The starting design was an antibody Fv modelled against a largely helical patch of a DUF1858 domain-containing protein from the Terrabacteria group. No experiment stands behind the structures or outcomes described here; all were computed.

Target sequence: MKKTIDLKMTVNEIVKAYPEVAEIMKELGFENITDPKMIATVGRFMTIEKGAAMKKIDLDKIKETFKERGFEIK

Starting design: VH: QVQLVQSGAEVKKPGASVKVSCKASGYTFLDYAMHWVRQAPGQGLEWMGRIVTFVGKTKYAPRLQDRVTMTRDTSTSTVYMELSSLRSEDTAVYYCARLDFYYFTLDYWGQGTTVTVSS VL: DVVMTQSPLSLPVTLGQPASISCKSSQSLLLMKEDVSLNWFQQRPGQSPRRLIYEASTRASGVPDRFSGSGSGTDFTLKISRVEAEDVGVYYCMQISVDLSTFGQGTRLEIK

Predicted starting complex, target first:
């Protein structure tokens, strides 16, 4: 099965679909993303795109890392 | 430390609008949401709505949905509540209160803003 | 909408005696789609509300240990083990979520 990330999905939605994404995002510099309470609360409003902008993390690097880990970016 | 400072008292006529501000300091504004709560004289607390500051998404009490607008200004760490088509029943003290997302609790409250609507 | 119903609405208490306030929700807070927390607030005359209890039973910092919260699902209770003069005021339960939030009607505690 293809693993697909849509940049319009919230962090909560993505982690529910692909639990391994929480750890990948932590590796990319997103603090506290592996905390289930934060995923369940803030993560309902946060997207990868918004989180990258707020944390000053290179969105292109994020996309490349996900592609390397077997995800298609939509 | 954490402070929520609201704008001053207002006197309005029926049909007008009021815009109350709540300036936050002493914490990271975008990490929390802000709730608005009002209290008519001699009455209980009524939840009006809330705004999630980092995305600007709002939710309003159904009774007020047609008349209330909440906004924020991230550059000044300020939240606004505007209530339109004022009626005498809108006479109340209006409070802002900070939502802690981790515990789902309103941990700090503003000092309140008295809005009086009289003909 | 979730309705929060408090009882009693008026609670005269003798100094030094216990007080108990009930708060009931129209829906189980455990079964809601959104994460929800039951909170208790105290409002002294002329003051802003003050948080007492969050997550049904966790006492907020600076709140005396004579205050305790309990309950789950639909039935929640705030207890004051020994009422003091400064406890006069109105007590509110509130269900808080990222969606809709709702107060109870309030319970006015007075010293008789």
């Amino acid at each position: 099965m293809k693993k697909t990330i849509d940049l319009k999905m919230t962090v909560n939605e993505i982690v529910k679909a692909y639990p391994e994404v929480a750890e990948i995002m932590k590796e990319l510099g997103f603090e506290n993303i592996t905390d289930p309470k934060m995923i369940a609360t803030v993560g309902r409003f946060m997207t990868i795109e918004k989180g990258a902008a707020m944390k000053k993390i290179d969105l292109d690097k994020i996309k490349e890392t996900f592609k390397e880990r077997g995800f298609e970016i939509k | 430390q954490v402070q929520l400072v609201q704008s001053g008292a207002e006197v309005k006529k029926p049909g007008a609008s009021v815009k109350v501000s709540c300036k936050a300091s002493g914490y990271t504004f975008l990490d929390y949401a802000m709730h608005w709560v009002r209290q008519a004289p001699g009455q209980g607390l009524e939840w009006m709505g809330r705004i999630v500051t980092f995305v600007g998404k709002t939710k309003y009490a159904p009774r007020l949905q047609d008349r209330v607008t909440m906004t924020r200004d991230t550059s000044t760490s300020t939240v606004y509540m505007e209530l339109s088509s004022l009626r005498s029943e809108d006479t109340a003290v209006y409070y802002c209160a900070r939502l802690d997302f981790y515990y789902f609790t309103l941990d700090y409250w503003g000092q309140g803003t008295t809005v009086t609507v009289s003909s | 909408d979730v309705v929060m119903t408090q009882s009693p609405l008026s609670l005269p208490v003798t100094l030094g005696q216990p007080a108990s306030i009930s708060c009931k929700s129209s829906q189980s807070l455990l079964l809601m789609k959104e994460d929800v927390s039951l909170n208790w607030f105290q409002q002294r005359p002329g003051q802003s509300p003050r948080r007492l209890i969050y997550e049904a039973s966790t006492r907020a910092s600076g709140v005396p240990d004579r205050f305790s919260g309990s309950g789950s699902g639909t039935d929640f209770t705030l207890k004051i083990s020994r009422v003091e003069a400064e406890d006069v005021g109105v007590y509110y339960c509130m269900q808080i979520s990222v969606d809709l939030s709702t107060f109870g009607q309030g319970t006015r505690l007075e010293i008789k």

Residues are numbered sequentially along each chain, not by an antibody scheme. In CDR-H2, heavy-chain Val52, Phe54 and Val55 gathered around target Phe45, as did light-chain Val98 from CDR-L3. In CDR-H3, heavy-chain Phe101, Tyr102 and Phe104 lay along the target helix from Lys37 to Val42. Light-chain Glu34 and Glu55 formed salt bridges with target Arg44 and Lys37, respectively. Each design below was made from, and compared with, the best one so far, called the baseline.

The first design changed heavy-chain Val52 to Trp and Phe101 to Ile. The valine had rested against target Phe45, the phenylalanine against target Val42. Should the binder carry both, the prediction ran, its affinity would fall sharply. No reliable bound structure emerged. Crowding by tryptophan and loss of the phenyl ring were both plausible causes, but could not be separated.

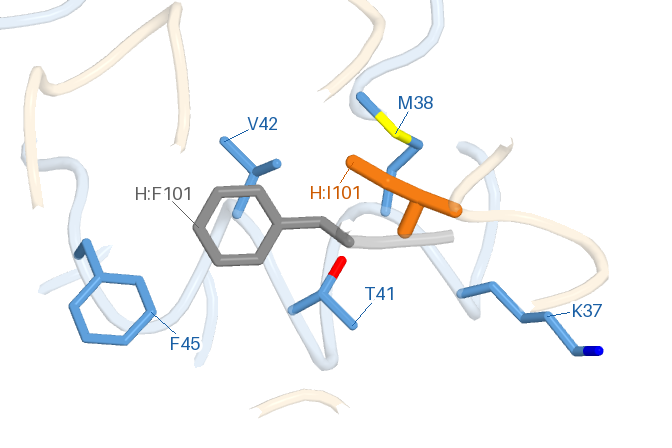
Heavy-chain Phe101 to Ile near target Thr41, Val42 and Phe45, with the old side chain gray, the new one orange and target residues blue. Only one of the repeated predictions is pictured each time, with dashes for its possible hydrogen bonds; the description keeps to bonds found in a majority of the models.

Heavy-chain Phe104 to His altered a CDR-H3 residue lying against target Thr41. The predicted outcome for engagement of the target was an improvement, and this design became the baseline. Histidine kept the contact, and heavy-chain Lys57 now reached target Phe45. A somewhat smaller side chain may have fitted more easily beside the threonine.

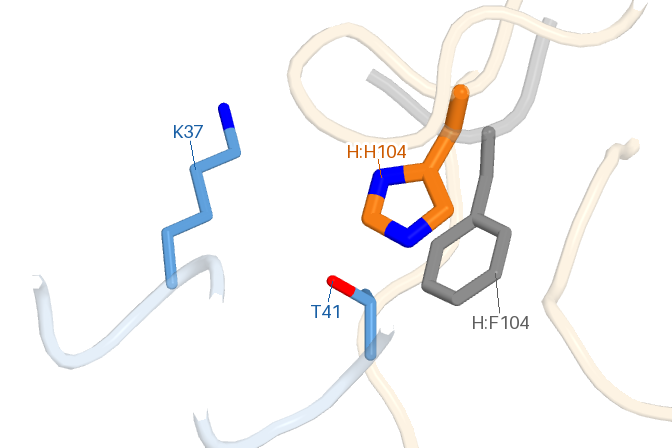
Heavy-chain Phe104 to His, with target Lys37 and Thr41.

Heavy-chain Tyr102 to Gln replaced a residue that leaned on target Lys37 and Met38 and shared a backbone hydrogen bond with that lysine. If tested, this design was expected to come out far behind the baseline. It could not be placed on the target with confidence. Glutamine perhaps offered too little nonpolar surface to those long target side chains.

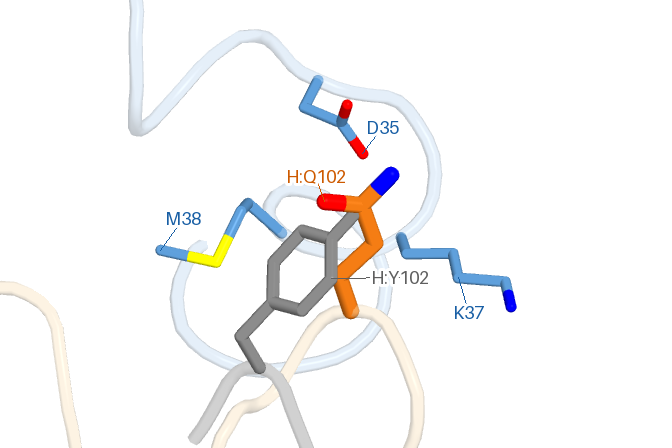
Heavy-chain Tyr102 to Gln, with target Asp35, Lys37 and Met38.

Light-chain Val98, which in the baseline touched target Thr41, Arg44 and Phe45, was changed to Pro. Carrying this substitution, the binder was predicted to interact more weakly than the baseline. Proline only grazed target Arg44, probably because its ring, tied back to the backbone, could not fill the space valine had occupied.

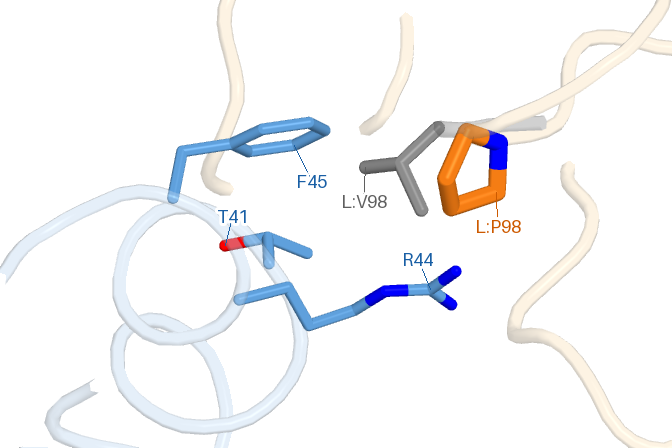
Light-chain Val98 to Pro, with target Thr41, Arg44 and Phe45.

Heavy-chain Val52 to Gly removed a side chain that met target Phe45. With glycine there, affinity was predicted to fall steeply, and the binding arrangement was uncertain. The likely costs were lost cover for the target's aromatic ring and a more flexible CDR-H2.

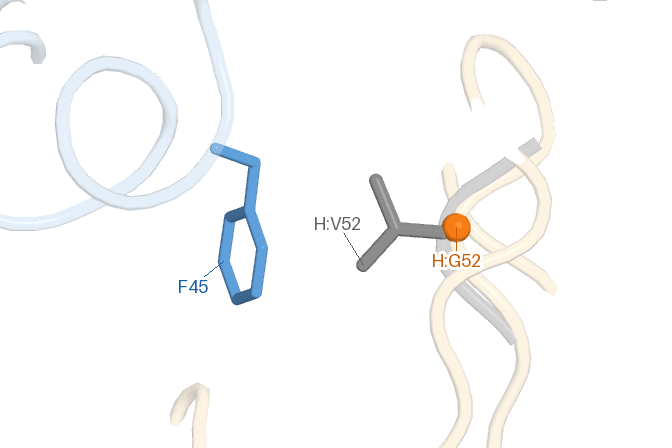
Heavy-chain Val52 to Gly, laid onto the earlier design's pose beside target Phe45.

Light-chain Val98 to Gln put an amide where valine had met target Thr41, Arg44 and Phe45. The computed outcome was a large loss, with no dependable model of the complex. Together with the proline result, this suggested that the site suited a compact, branched, nonpolar side chain.

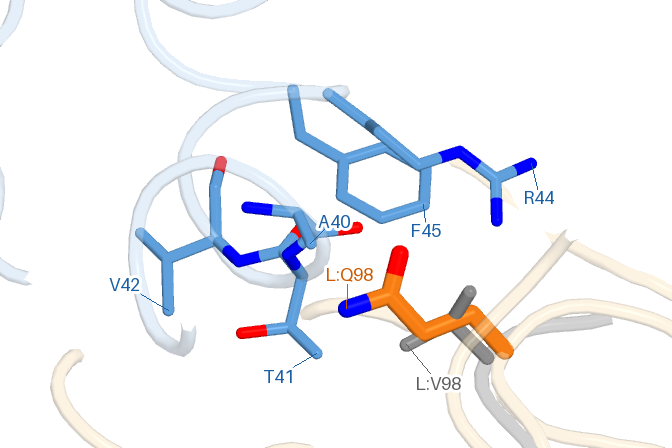
Light-chain Val98 to Gln, laid onto the earlier design's pose near target Thr41, Arg44 and Phe45.

The next design paired heavy-chain Phe54 to Glu with heavy-chain Phe101 to Thr. Phe54 had nestled among target Val42, Phe45, Met46 and Met54, with a backbone hydrogen bond to target Lys50, while Phe101 had covered target Thr41 and Val42. In a test, the pair would be expected to finish far behind the baseline. No trustworthy pose was found. Charged and polar groups probably suited this greasy surface poorly, though neither substitution could be blamed alone.

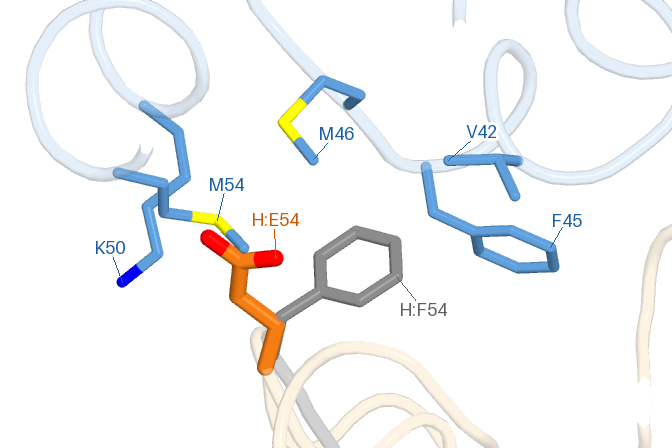
Heavy-chain Phe54 to Glu, with target Val42, Phe45, Met46, Lys50 and Met54.

Light-chain Asp35 to Pro changed a CDR-L1 residue that only brushed target Lys37 and Ala40. Carrying proline, the binder formed a stronger predicted interaction, and the substitution joined heavy-chain His104 in the baseline. Proline settled against target Ala40 and Thr41. Heavy-chain Arg50 also gained contact with target Phe45, and heavy-chain Phe101 a backbone hydrogen bond to target Thr41. The ring may have supplied a small nonpolar surface while steadying the loop.

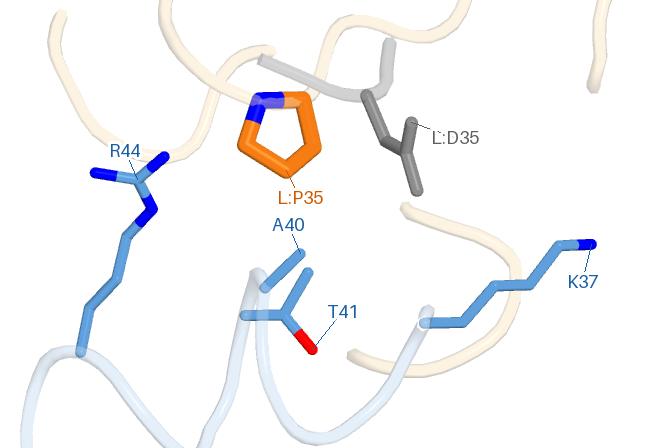
Light-chain Asp35 to Pro, with target Lys37, Ala40, Thr41 and Arg44.

Heavy-chain Tyr102, now hydrogen-bonded to target Asp35 and resting against it, Lys37 and Met38, was changed to Trp. Should the binder carry tryptophan, its affinity was expected to fall. The new residue touched the same neighbours and made a backbone hydrogen bond to target Lys37, but lost the bond to Asp35. Heavy-chain Arg50 also parted from target Phe45, and heavy-chain Phe101 from target Thr41, suggesting that the bulkier ring had shifted the fit.

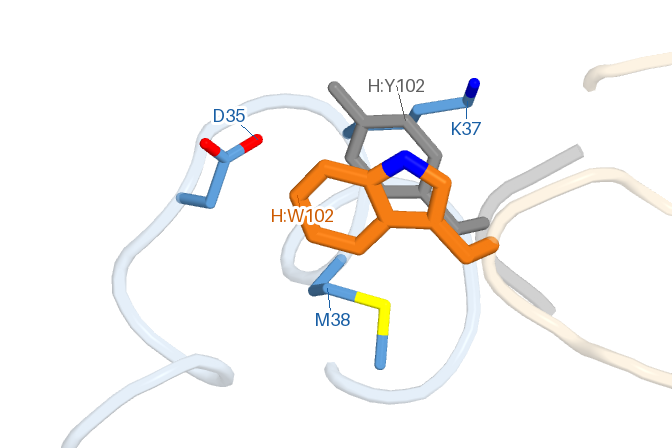
Heavy-chain Tyr102 to Trp, with target Asp35, Lys37 and Met38.

Heavy-chain Arg50 to Tyr came together with heavy-chain Phe54 to Met. Both old residues had touched target Phe45, and the phenylalanine also met target Val42, Met46, Lys50 and Met54. The predicted outcome for engagement was a heavy loss. Tyrosine scarcely reached Phe45, and methionine retained only the two target methionines. Between them, the substitutions seemed to uncover much of the hydrophobic patch.

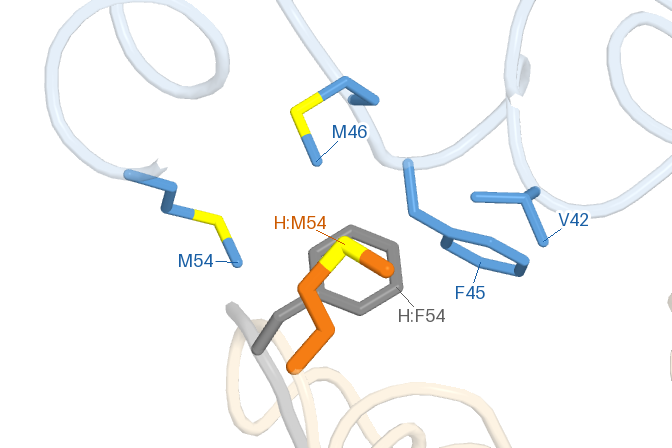
Heavy-chain Phe54 to Met, with target Val42, Phe45, Met46 and Met54.

Heavy-chain Tyr102 to Asp placed a short acid where tyrosine had met target Asp35, Lys37 and Met38. If tested, it was predicted to trail the baseline by a wide margin. Its position on the target was unresolved, but repulsion from target Asp35 and lost packing were likely reasons.

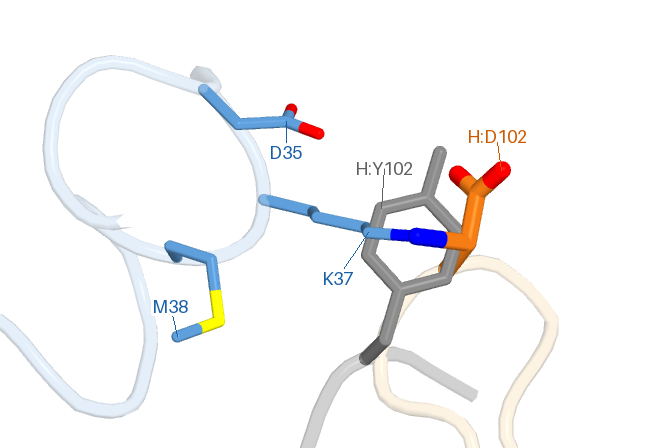
Heavy-chain Tyr102 to Asp, with target Asp35, Lys37 and Met38.

Heavy-chain Leu30 to Phe enlarged a CDR-H1 residue touching target Met54. With phenylalanine, the modelled interaction was weaker than the baseline's. The methionine contact survived, but heavy-chain Phe101 lost its backbone hydrogen bond to target Thr41. Extra bulk in one loop may have nudged another out of position.

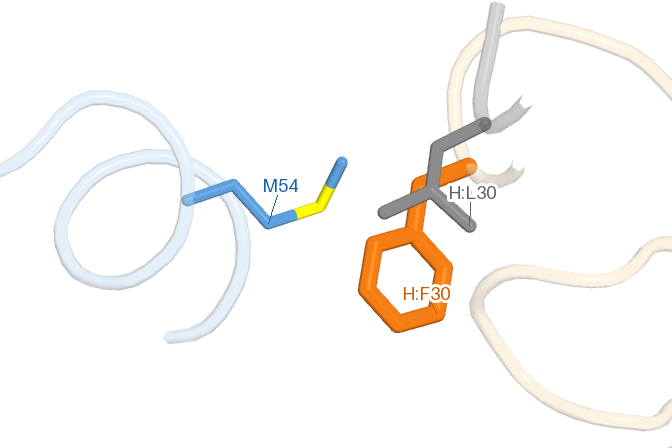
Heavy-chain Leu30 to Phe, with target Met54.

Heavy-chain Tyr102 to Glu brought a longer acid to tyrosine's place against target Asp35, Lys37 and Met38. Should the binder carry it, a steep drop in affinity was predicted. No convincing complex emerged. Extra reach presumably did nothing to relieve the clash of negative charges.

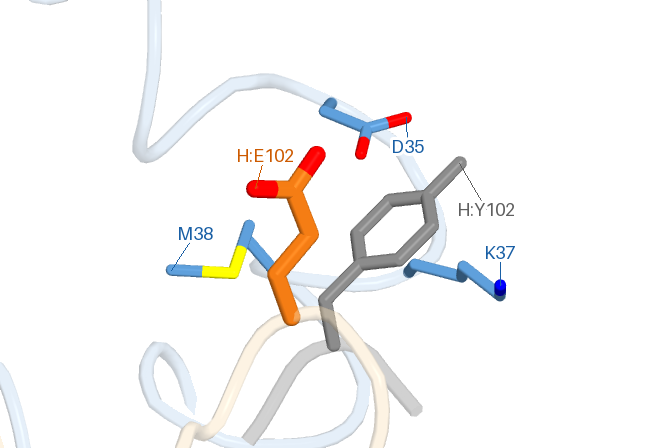
Heavy-chain Tyr102 to Glu, with target Asp35, Lys37 and Met38.

Heavy-chain Tyr102 to Asn exchanged the same ring, and its hydrogen bond to target Asp35, for a small neutral amide. The computed outcome was a large loss, again without a reliable pose. Charge alone therefore could not explain this position; asparagine probably lacked both reach and nonpolar surface.

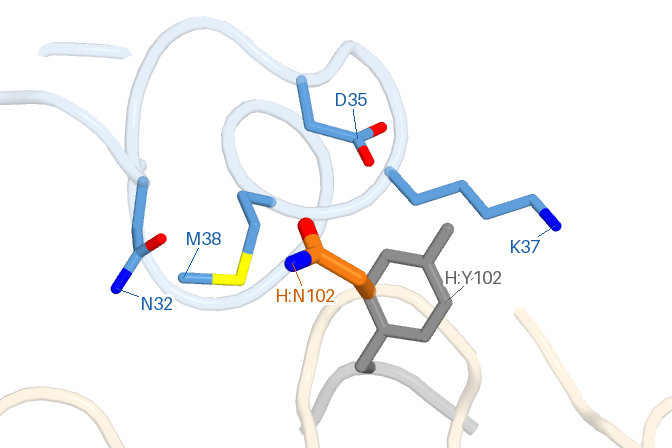
Heavy-chain Tyr102 to Asn, with target Asn32, Asp35, Lys37 and Met38.

Another design combined heavy-chain Tyr102 to Lys with heavy-chain His104 to Leu. Tyrosine had engaged target Asp35, Lys37 and Met38, and histidine target Thr41. If tested, this design was expected to come out ahead, and both substitutions entered the baseline. Lysine formed a salt bridge with target Asp35 while still lying against Lys37 and Met38. Leucine kept the Thr41 contact, although light-chain Val98 lost touch with target Arg44. Lysine's long hydrocarbon stem and charged tip plausibly stood in for tyrosine's ring and hydroxyl, but the gain could be credited only to the pair.

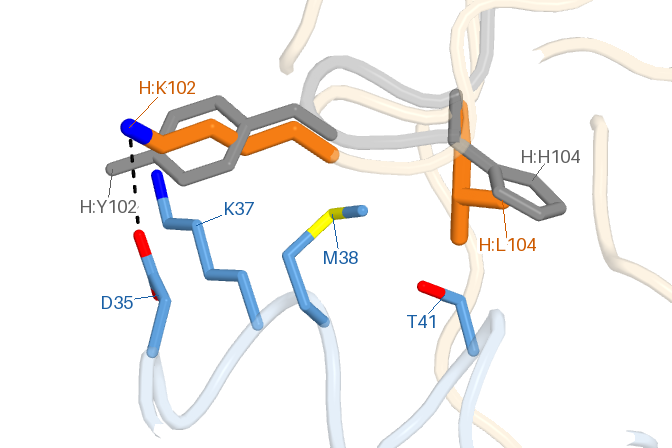
Heavy-chain Tyr102 to Lys and His104 to Leu, with target Asp35, Lys37, Met38 and Thr41.

Heavy-chain Phe101 to Leu changed the residue that covered target Thr41 and Val42 and made a backbone hydrogen bond to the threonine. Carrying leucine, the binder was predicted to hold the target more weakly than the baseline did. The hydrogen bond and Val42 contact remained, but packing against Thr41 was lost, and heavy-chain Leu30 left target Met54. Leucine was apparently too small to span the ring's footprint.

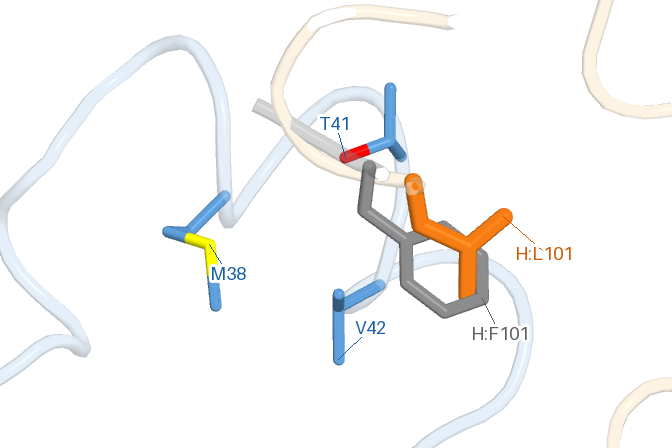
Heavy-chain Phe101 to Leu, with target Met38, Thr41 and Val42.

Heavy-chain Tyr103 to Trp enlarged a CDR-H3 residue that just skimmed target Lys37. Should the binder carry it, affinity was predicted to hold roughly steady, and the baseline was retained. Tryptophan did lie more fully against the lysine, but that added contact brought no clear benefit, for reasons the structure left unexplained.

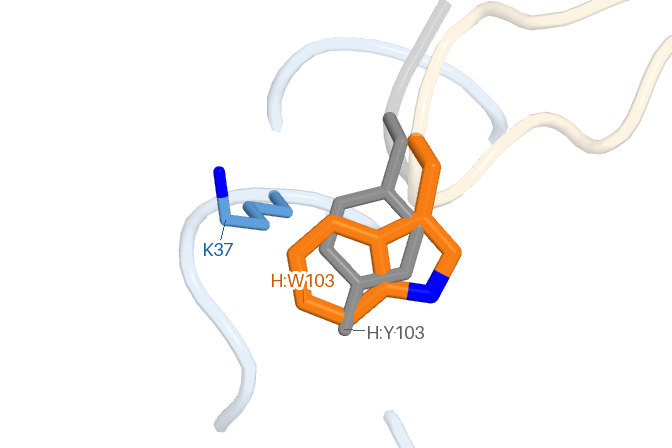
Heavy-chain Tyr103 to Trp, with target Lys37.

The best design overall carried heavy-chain Tyr102 to Lys, heavy-chain Phe104 to Leu (by way of His) and light-chain Asp35 to Pro. Its predicted binding was far better than that of the starting design, and its interface was modelled with confidence.

Final design: VH: QVQLVQSGAEVKKPGASVKVSCKASGYTFLDYAMHWVRQAPGQGLEWMGRIVTFVGKTKYAPRLQDRVTMTRDTSTSTVYMELSSLRSEDTAVYYCARLDFKYLTLDYWGQGTTVTVSS VL: DVVMTQSPLSLPVTLGQPASISCKSSQSLLLMKEPVSLNWFQQRPGQSPRRLIYEASTRASGVPDRFSGSGSGTDFTLKISRVEAEDVGVYYCMQISVDLSTFGQGTRLEIK

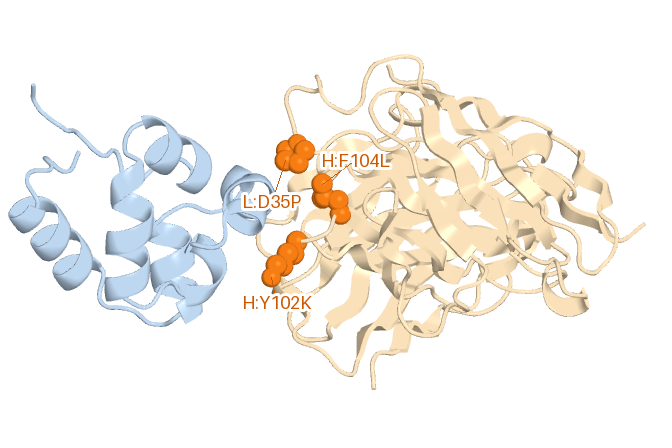
The whole final complex, with the target pale blue, the binder pale orange and the side chains that differ from the start as orange spheres.

The predictions favored a binder that kept the hydrophobic patch around target Phe45 covered, with an aromatic ring at heavy-chain 54 and compact valines at heavy-chain 52 and light-chain 98, joined by heavy-chain Arg50. The evidence for heavy-chain Arg50 and Phe54 came only from paired substitutions. Along target Ala40 to Val42, they favored proline at light-chain 35, phenylalanine at heavy-chain 101 and something smaller than phenylalanine at heavy-chain 104. Heavy-chain 102 did best with a long side chain able both to pack and to bond with target Asp35: tyrosine or, better still when paired with Leu104, lysine. Light-chain Glu55 kept its salt bridge to target Lys37 but was never varied.

The changes to avoid, by these predictions, were acids, amides or tryptophan at heavy-chain 102, glycine at heavy-chain 52, proline or glutamine at light-chain 98, leucine at heavy-chain 101 and phenylalanine at heavy-chain 30. No design that simply added bulk came out ahead; close fit and complementary chemistry appeared to matter more.